# Mutations in a minibinder against PTS sugar transporter subunit IIB

The target is PTS sugar transporter subunit IIB from Naasia.

Target sequence: MARVLIVCVAGVSGTFLARRIRALDAELQPVVVPLDSVPEEAAHCDAVLVAPQLAERLDSVRILVGEAPVGLLPPTAFGADGASAAVAQARELLAAASYRGTPIPETKE

Starting minibinder: PNAIDESLEQISSAIKRVPDPIKKREHKMTLRGFRIEAAILQRMAAEARRDPGSARMLRILEMDLPHLGENQHEFLDEVRAAIN

Computed backbone of the complex, before any changes:
Amino acid sequence: MARVLIVCVAGVSGTFLARRIRALDAELQPVVVPLDSVPEEAAHCDAVLVAPQLAERLDSVRILVGEAPVGLLPPTAFGADGASAAVAQARELLAAASYRGTPIPETKE
Amino acid sequence: PNAIDESLEQISSAIKRVPDPIKKREHKMTLRGFRIEAAILQRMAAEARRDPGSARMLRILEMDLPHLGENQHEFLDEVRAAIN
């Protein structure tokens, strides 16, 4: 199962999104965190989805998370039908991370 | 009162009718979370309306407030199911 952080302003809308994500894809383990909890939770995540209300914080989240892939959720993500877009984005982030982890770095120096 | 506040009041009234005290307490905690989220998002939208440089953020927030209402409606249905 892949741990996917959902970073949001308040946890309740994220909790409903997380329920919908689990219903659509049992391989995903969404974890809802407020922005202030990202440093603590980031060490144990495979991907990060940032709420659109936090778009101006996206670069800060990337710095805090480090190596895990980070994406910005579309504004529709918290609506009743938004979970399928969130699942697709999470899968793309996870696939990109797995692909980049496949090549062995060359020893140049 | 706006539509979000009316929805929260409907949920509050429905929770009072939940007979199971454990479920009633769980739903009260969830309602508290919805109130906090509504207050934060409404405050951010009000601040964005005052700042001409925040037009994109305001559009995002104005889309998200209706989505919050949809989640509140889903929760109201859950609460009403716990009454019976």

All structures and binding effects described here are computed predictions that await testing by experiment.

## 1. F34->W

The mutation F34->W is predicted to be deleterious relative to the starting design. F34, in the binder's second helix, rests against target V12 and F16, whereas the mutant cannot be placed reliably on the target. The larger indole may not fit this hydrophobic patch, and phenylalanine stays.

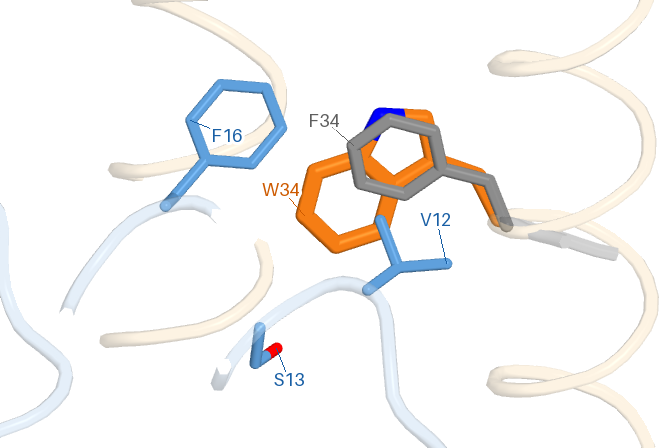
F34->W beside target V12, S13 and F16, with the old side chain in gray, the new one in orange and target residues in blue. Dashes in these pictures mark polar contacts in a single prediction; only those that persist from model to model count as bonds in the text.

## 2. N71->D

In the binder's third helix, N71->D is also predicted to be deleterious. The asparagine lies against target F16 and hydrogen-bonds to R20, but no dependable complex emerges with aspartate. A charge beside the aromatic ring may cost more than pairing with arginine could repay.

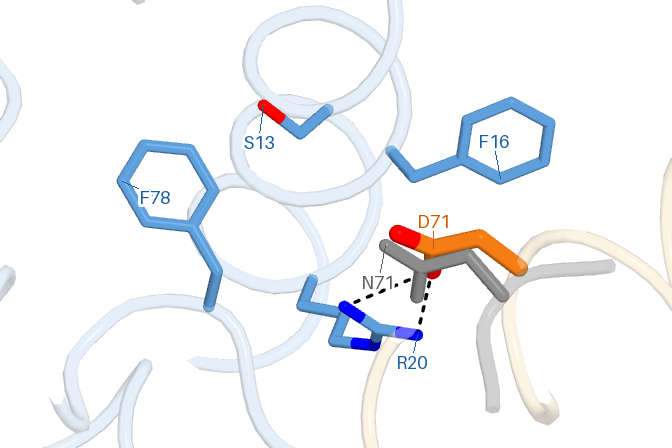
N71->D among target S13, F16, R20 and F78.

## 3. D64->S

D64->S is predicted to be strongly beneficial, and the mutant becomes the best design so far. The third-helix aspartate touches and hydrogen-bonds to target Q53; serine keeps the contact without the bond. Binder L41 now reaches Q53, while binder M57 no longer does. A plausible explanation is that partly burying a carboxylate costs more than its hydrogen bond returns.

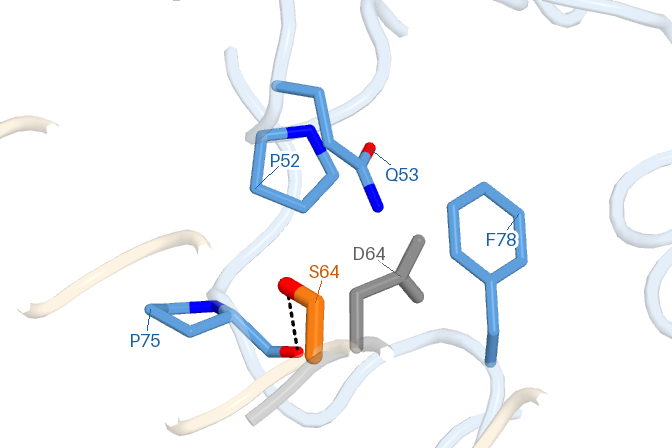
D64->S with target P52, Q53, P75 and F78.

## 4. F34->N, E37->N and H67->T

Together, F34->N, E37->N and H67->T are predicted to be strongly deleterious. Beforehand, F34 covers target V12 and F16, E37 hydrogen-bonds to the backbone and side chain of target S13, and H67 meets target T76, F78 and G79. The mutant, lacking two rings and a carboxylate, has no well-defined binding mode. No single mutation can be blamed, and none is kept.

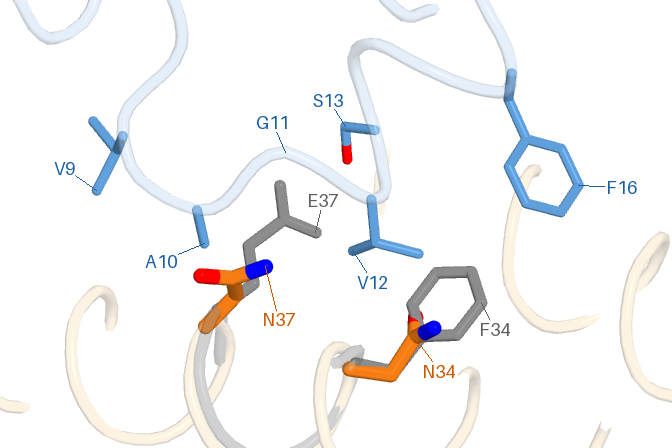
E37->N and F34->N overlaid on the earlier design's pose, near target V9 to S13 and F16.

## 5. S64->L

The prediction for S64->L is beneficial, so leucine is carried forward. Serine touches only target Q53, whereas leucine also reaches P52, P75 and F78. Binder M57 regains target Q53, and binder I60 adds target P75. Two prolines and a phenylalanine make a largely nonpolar site, which would explain why leucine fares better than serine, and serine better than aspartate.

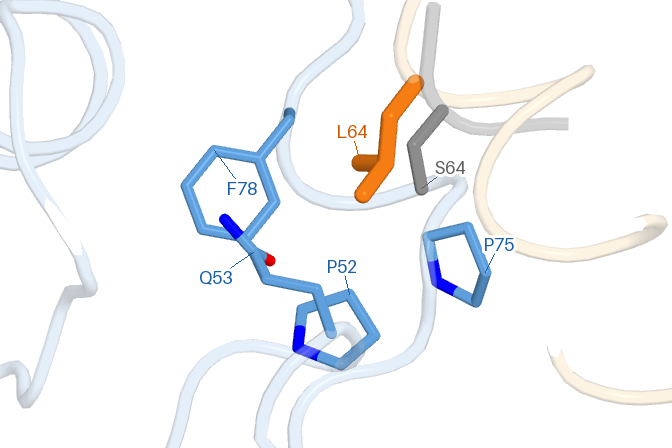
S64->L with target P52, Q53, P75 and F78.

## 6. N71->S

Against the design carrying L64, N71->S is predicted to be deleterious. Serine keeps the contact with target F16 and adds S13, but gives up the hydrogen bond to R20. Among other shifts, binder E70 loses its bond to the backbone of target A80. Serine is probably too short to reach the arginine, and N71 is retained.

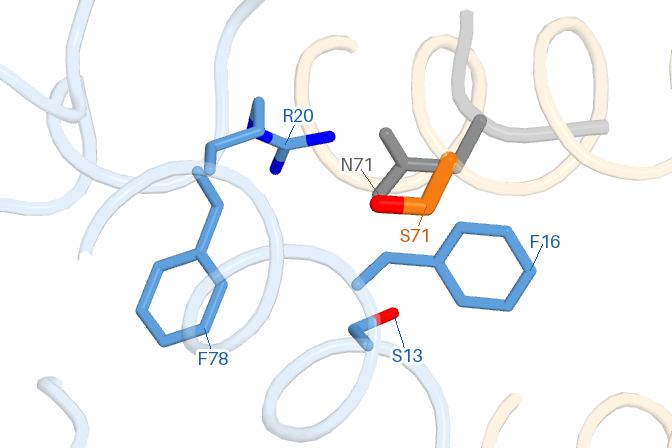
N71->S near target S13, F16, R20 and F78.

## 7. S12->E

A deleterious effect is predicted for S12->E, in the binder's first helix. Neither residue makes a lasting contact with the target, so the contacts do not explain the result.

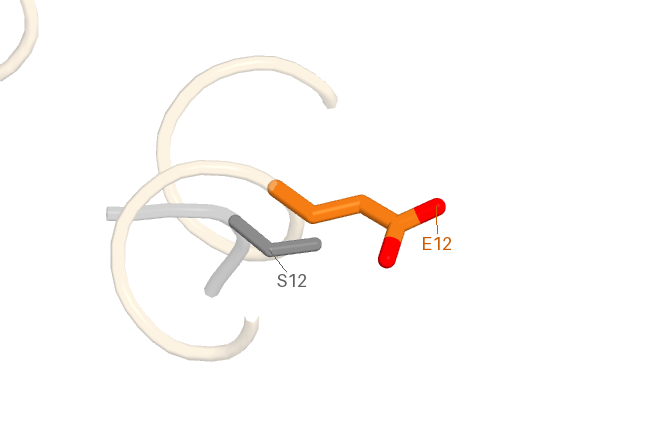
S12->E, with no target residue near enough to be drawn.

## 8. T30->I

T30->I is predicted to be strongly deleterious. This second-helix threonine only grazes target V12, and isoleucine makes no consistent contact. So small a change at the interface does not account for so large an effect.

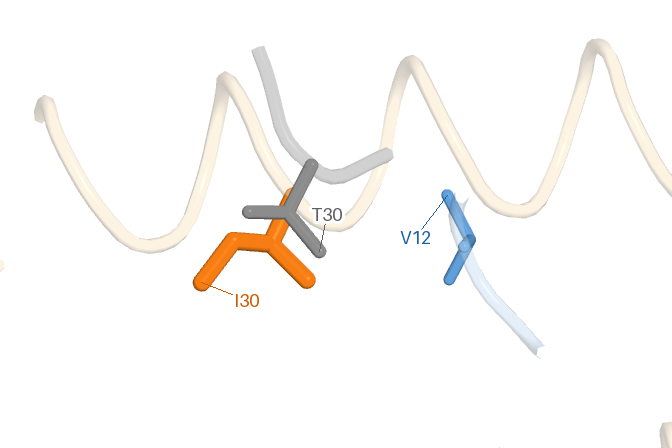
T30->I and target V12.

## 9. I60->Y

The third-helix mutation I60->Y is predicted to be deleterious. Isoleucine lies against target P52 and P75; tyrosine keeps P75 but exchanges P52 for A55. Binder N71 gains a hydrogen bond to target S13, apparently without making up the difference. A compact aliphatic side chain may suit the two prolines better, and I60 remains.

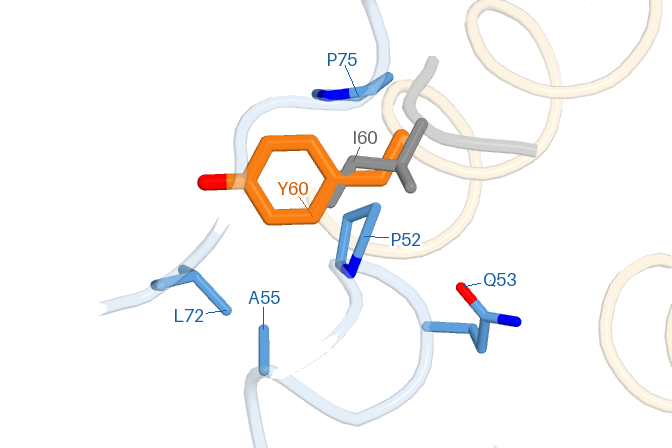
I60->Y among target P52, Q53, A55, L72 and P75.

## 10. E37->Y

For E37->Y, the predicted effect is strongly deleterious. From the second helix, glutamate touches target G11 and hydrogen-bonds to the backbone of V12 and S13 and to the S13 hydroxyl. Here a target loop turns into a helix, an arrangement that often offers free backbone amides to an anion. Tyrosine probably cannot reproduce these bonds, and the mutant's placement is uncertain.

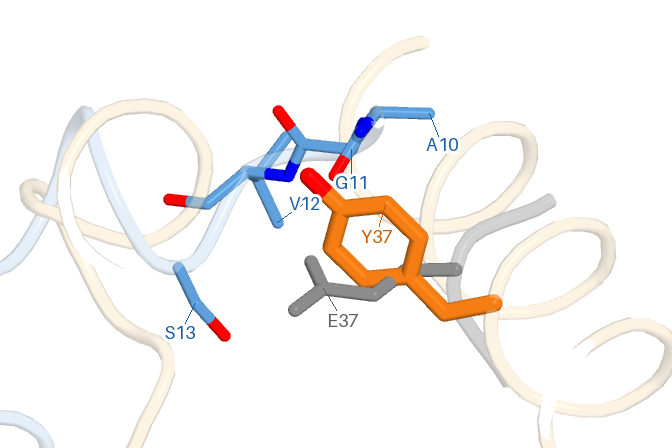
E37->Y overlaid on the earlier design's pose, beside target A10, G11, V12 and S13.

## 11. I40->L, A45->I and H67->F

The combination of I40->L, A45->I and H67->F is predicted to be beneficial, and all three enter the best design so far. L40 touches target V9 as isoleucine did, and position 45 has no stable target contact with either residue. F67 keeps the histidine's contacts with target F78 and G79 and adds P75 and T76, while binder N71 gains a hydrogen bond to target S13. Broader nonpolar packing by the phenyl ring may contribute, but no mutant separates the three changes.

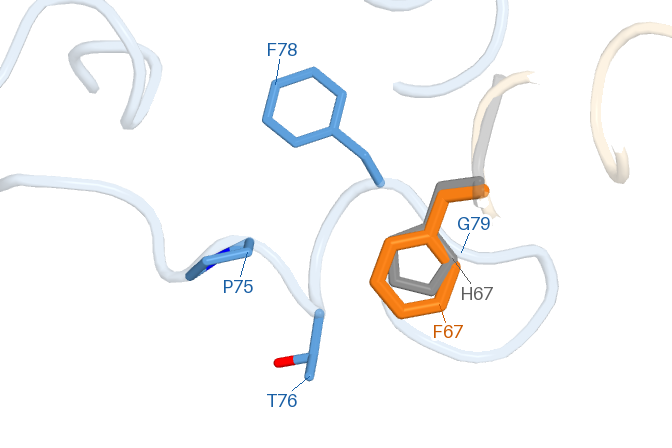
H67->F with target P75, T76, F78 and G79.

## 12. E70->A

On this new background, E70->A is predicted to be deleterious. The third-helix glutamate hydrogen-bonds to the backbone of A80 in a target loop. Alanine has no side-chain acceptor and loses touch with the target, presumably loosening this part of the interface.

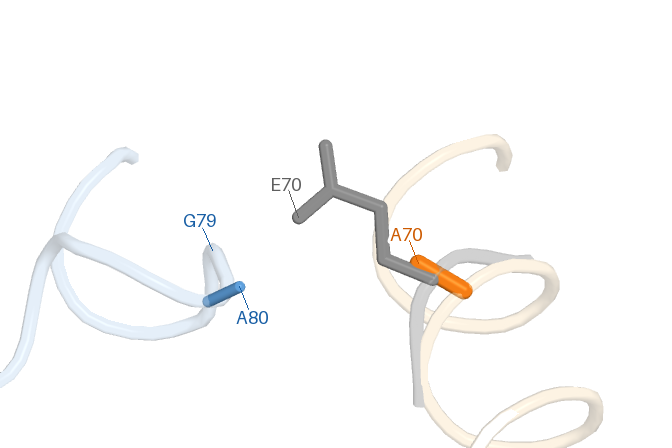
E70->A beside target G79 and A80.

## 13. L64->V, F75->W and E78->A

The mutant carrying L64->V, F75->W and E78->A is predicted to be strongly deleterious. In the best design so far, binder L64 sits among target P52, Q53, P75 and F78, binder F75 meets target F16, and binder E78 forms a salt bridge with target R19. No trustworthy complex is obtained after the changes. Shorter reach, a bulkier ring and the lost charge could each contribute, and all three are discarded.

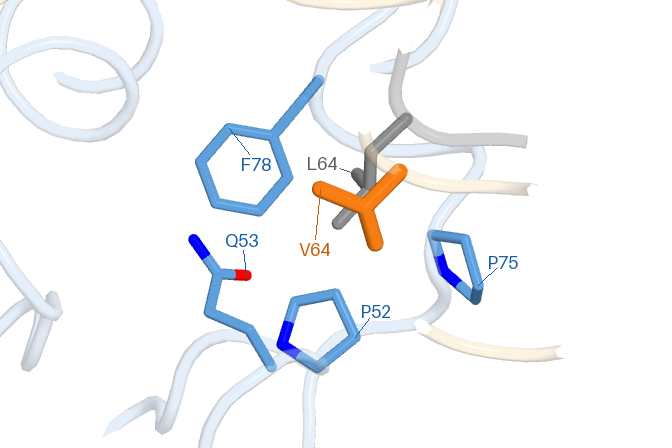
L64->V with target P52, Q53, P75 and F78.

## 14. E78->N

On its own, E78->N is predicted to be strongly deleterious. Shorter and uncharged, asparagine cannot replace the glutamate's salt bridge with target R19, and the binder's position becomes uncertain. This suggests that the ion pair matters, and that its loss may also have hurt the preceding mutant.

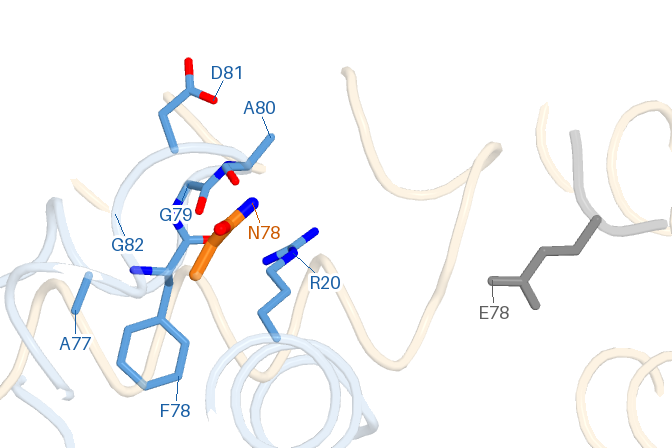
Binder E78->N overlaid on the earlier design's pose, with target R20 and A77 to G82.

## 15. N71->D

Applied to the best design so far, N71->D is this time predicted to be strongly deleterious. The asparagine now hydrogen-bonds to both S13 and R20 of the target while lying against F16. Aspartate again gives no reliable complex. An amide can both donate and accept hydrogen bonds, so it may serve this pair of partners better than a carboxylate, which only accepts.

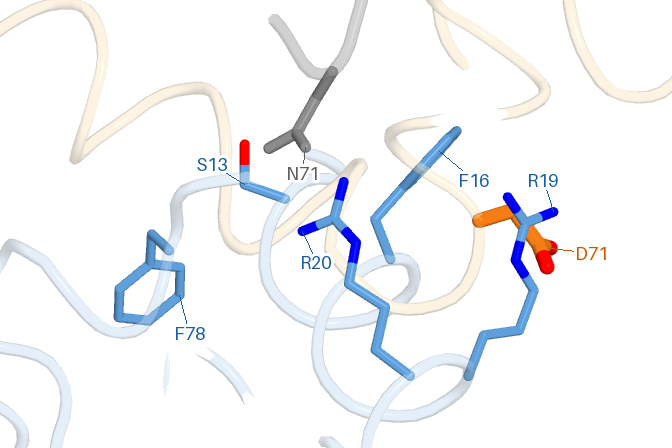
N71->D overlaid on the earlier design's pose, among target S13, F16, R19, R20 and F78.

## 16. E74->A

E74->A has a deleterious predicted effect. This third-helix glutamate rests on target F16 and forms salt bridges with R19 and R20, none of which alanine maintains. Both length and negative charge seem useful opposite this basic stretch of target helix.

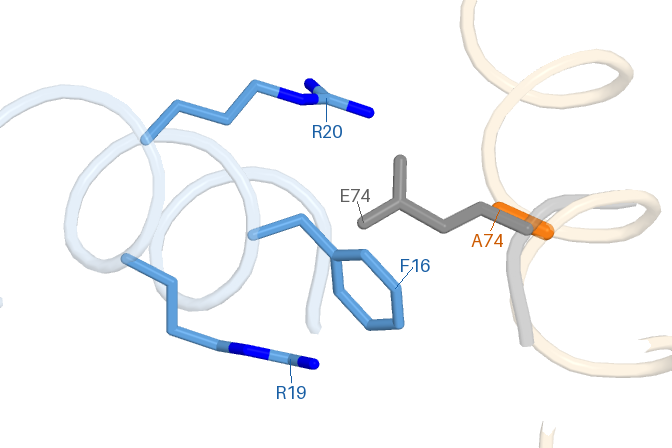
E74->A with target F16, R19 and R20.

## 17. E37->D, I60->F and E70->Q

Introduced together, E37->D, I60->F and E70->Q are predicted to be strongly deleterious. They alter the residues that bond to target V12 and S13, cover target P52 and P75, and bond to target A80, respectively. The mutant finds no convincing orientation. Aspartate may fall short of the backbone amides, but its effect cannot be separated from the added bulk at position 60 or the lost charge at 70.

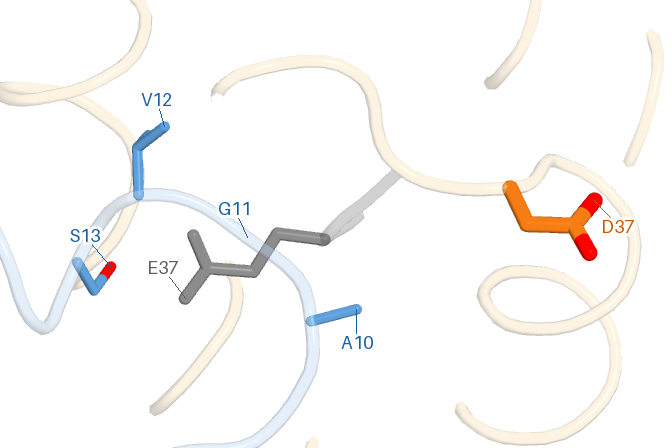
E37->D overlaid on the earlier design's pose, beside target A10, G11, V12 and S13.

## 18. L64->S

The reversal L64->S is predicted to be deleterious. Serine hydrogen-bonds to target Q53 but gives up leucine's packing against P52, Q53, P75 and F78. Binder M44 also loses Q53, and binder E37 loses its bond to the backbone of target V12. Filling this site again appears to be worth more than a polar bond, so leucine stays.

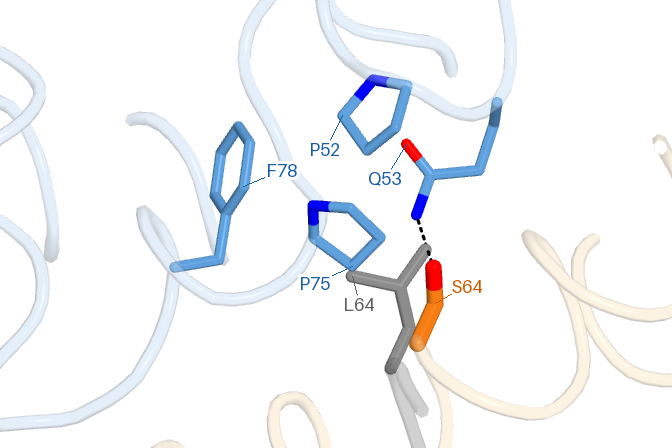
L64->S with target P52, Q53, P75 and F78.

## 19. G33->Q

In the second helix, G33->Q is predicted to be deleterious and is not kept. Glycine brushes target G11 and V12, and glutamine only skims V12. Binder E37 shifts its packing from target G11 to A10 and V12 and loses its V12 backbone bond, while binder N71 loses its bond to target S13. The added side chain may hinder close approach to the loop.

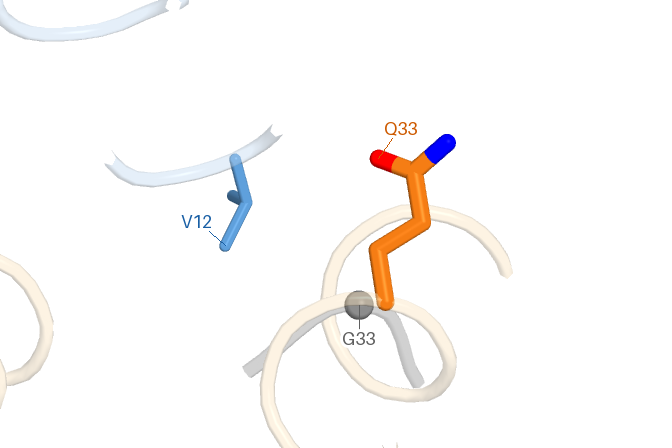
G33->Q and target V12.

## The resulting design and what the target favors

The best design overall carries I40->L, A45->I, D64->L (by way of serine) and H67->F, which together are predicted to be strongly beneficial relative to the start.

Final sequence: PNAIDESLEQISSAIKRVPDPIKKREHKMTLRGFRIEAALLQRMIAEARRDPGSARMLRILEMLLPFLGENQHEFLDEVRAAIN

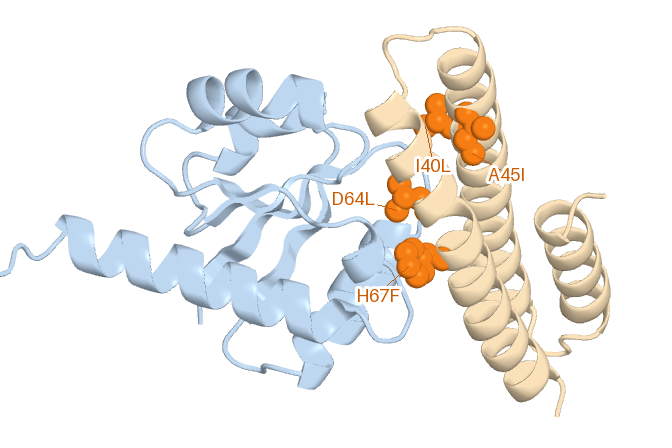
The whole final complex, with the target in pale blue, the binder in pale orange and side chains that differ from the start as orange spheres.

The predictions favor an interface carried by the binder's second and third helices. Against the target surface formed by P52, Q53, P75 and F78, they favor nonpolar side chains: leucine at binder position 64 and isoleucine at 60, flanked by methionines at 44, 57 and 63. Phenylalanine at 67 extends this patch, although it is supported only in combination with L40 and I45.

Around target V12, S13 and F16, the preferred binder has glutamate at 37 to engage the backbone, phenylalanines at 34 and 75, and a neutral asparagine at 71 linking target S13 and R20. Glutamates at 74 and 78 complement target R19 and R20, and another at 70 reaches the backbone of target A80.

The predictions disfavor aspartate at binder positions 64 and 71, bulkier residues at 33, 34, 37 and 60, and removal of the interface glutamates. They also favor leaving binder S12 and T30 in place over the replacements tried, a reminder that a position with little target contact is not necessarily free to change.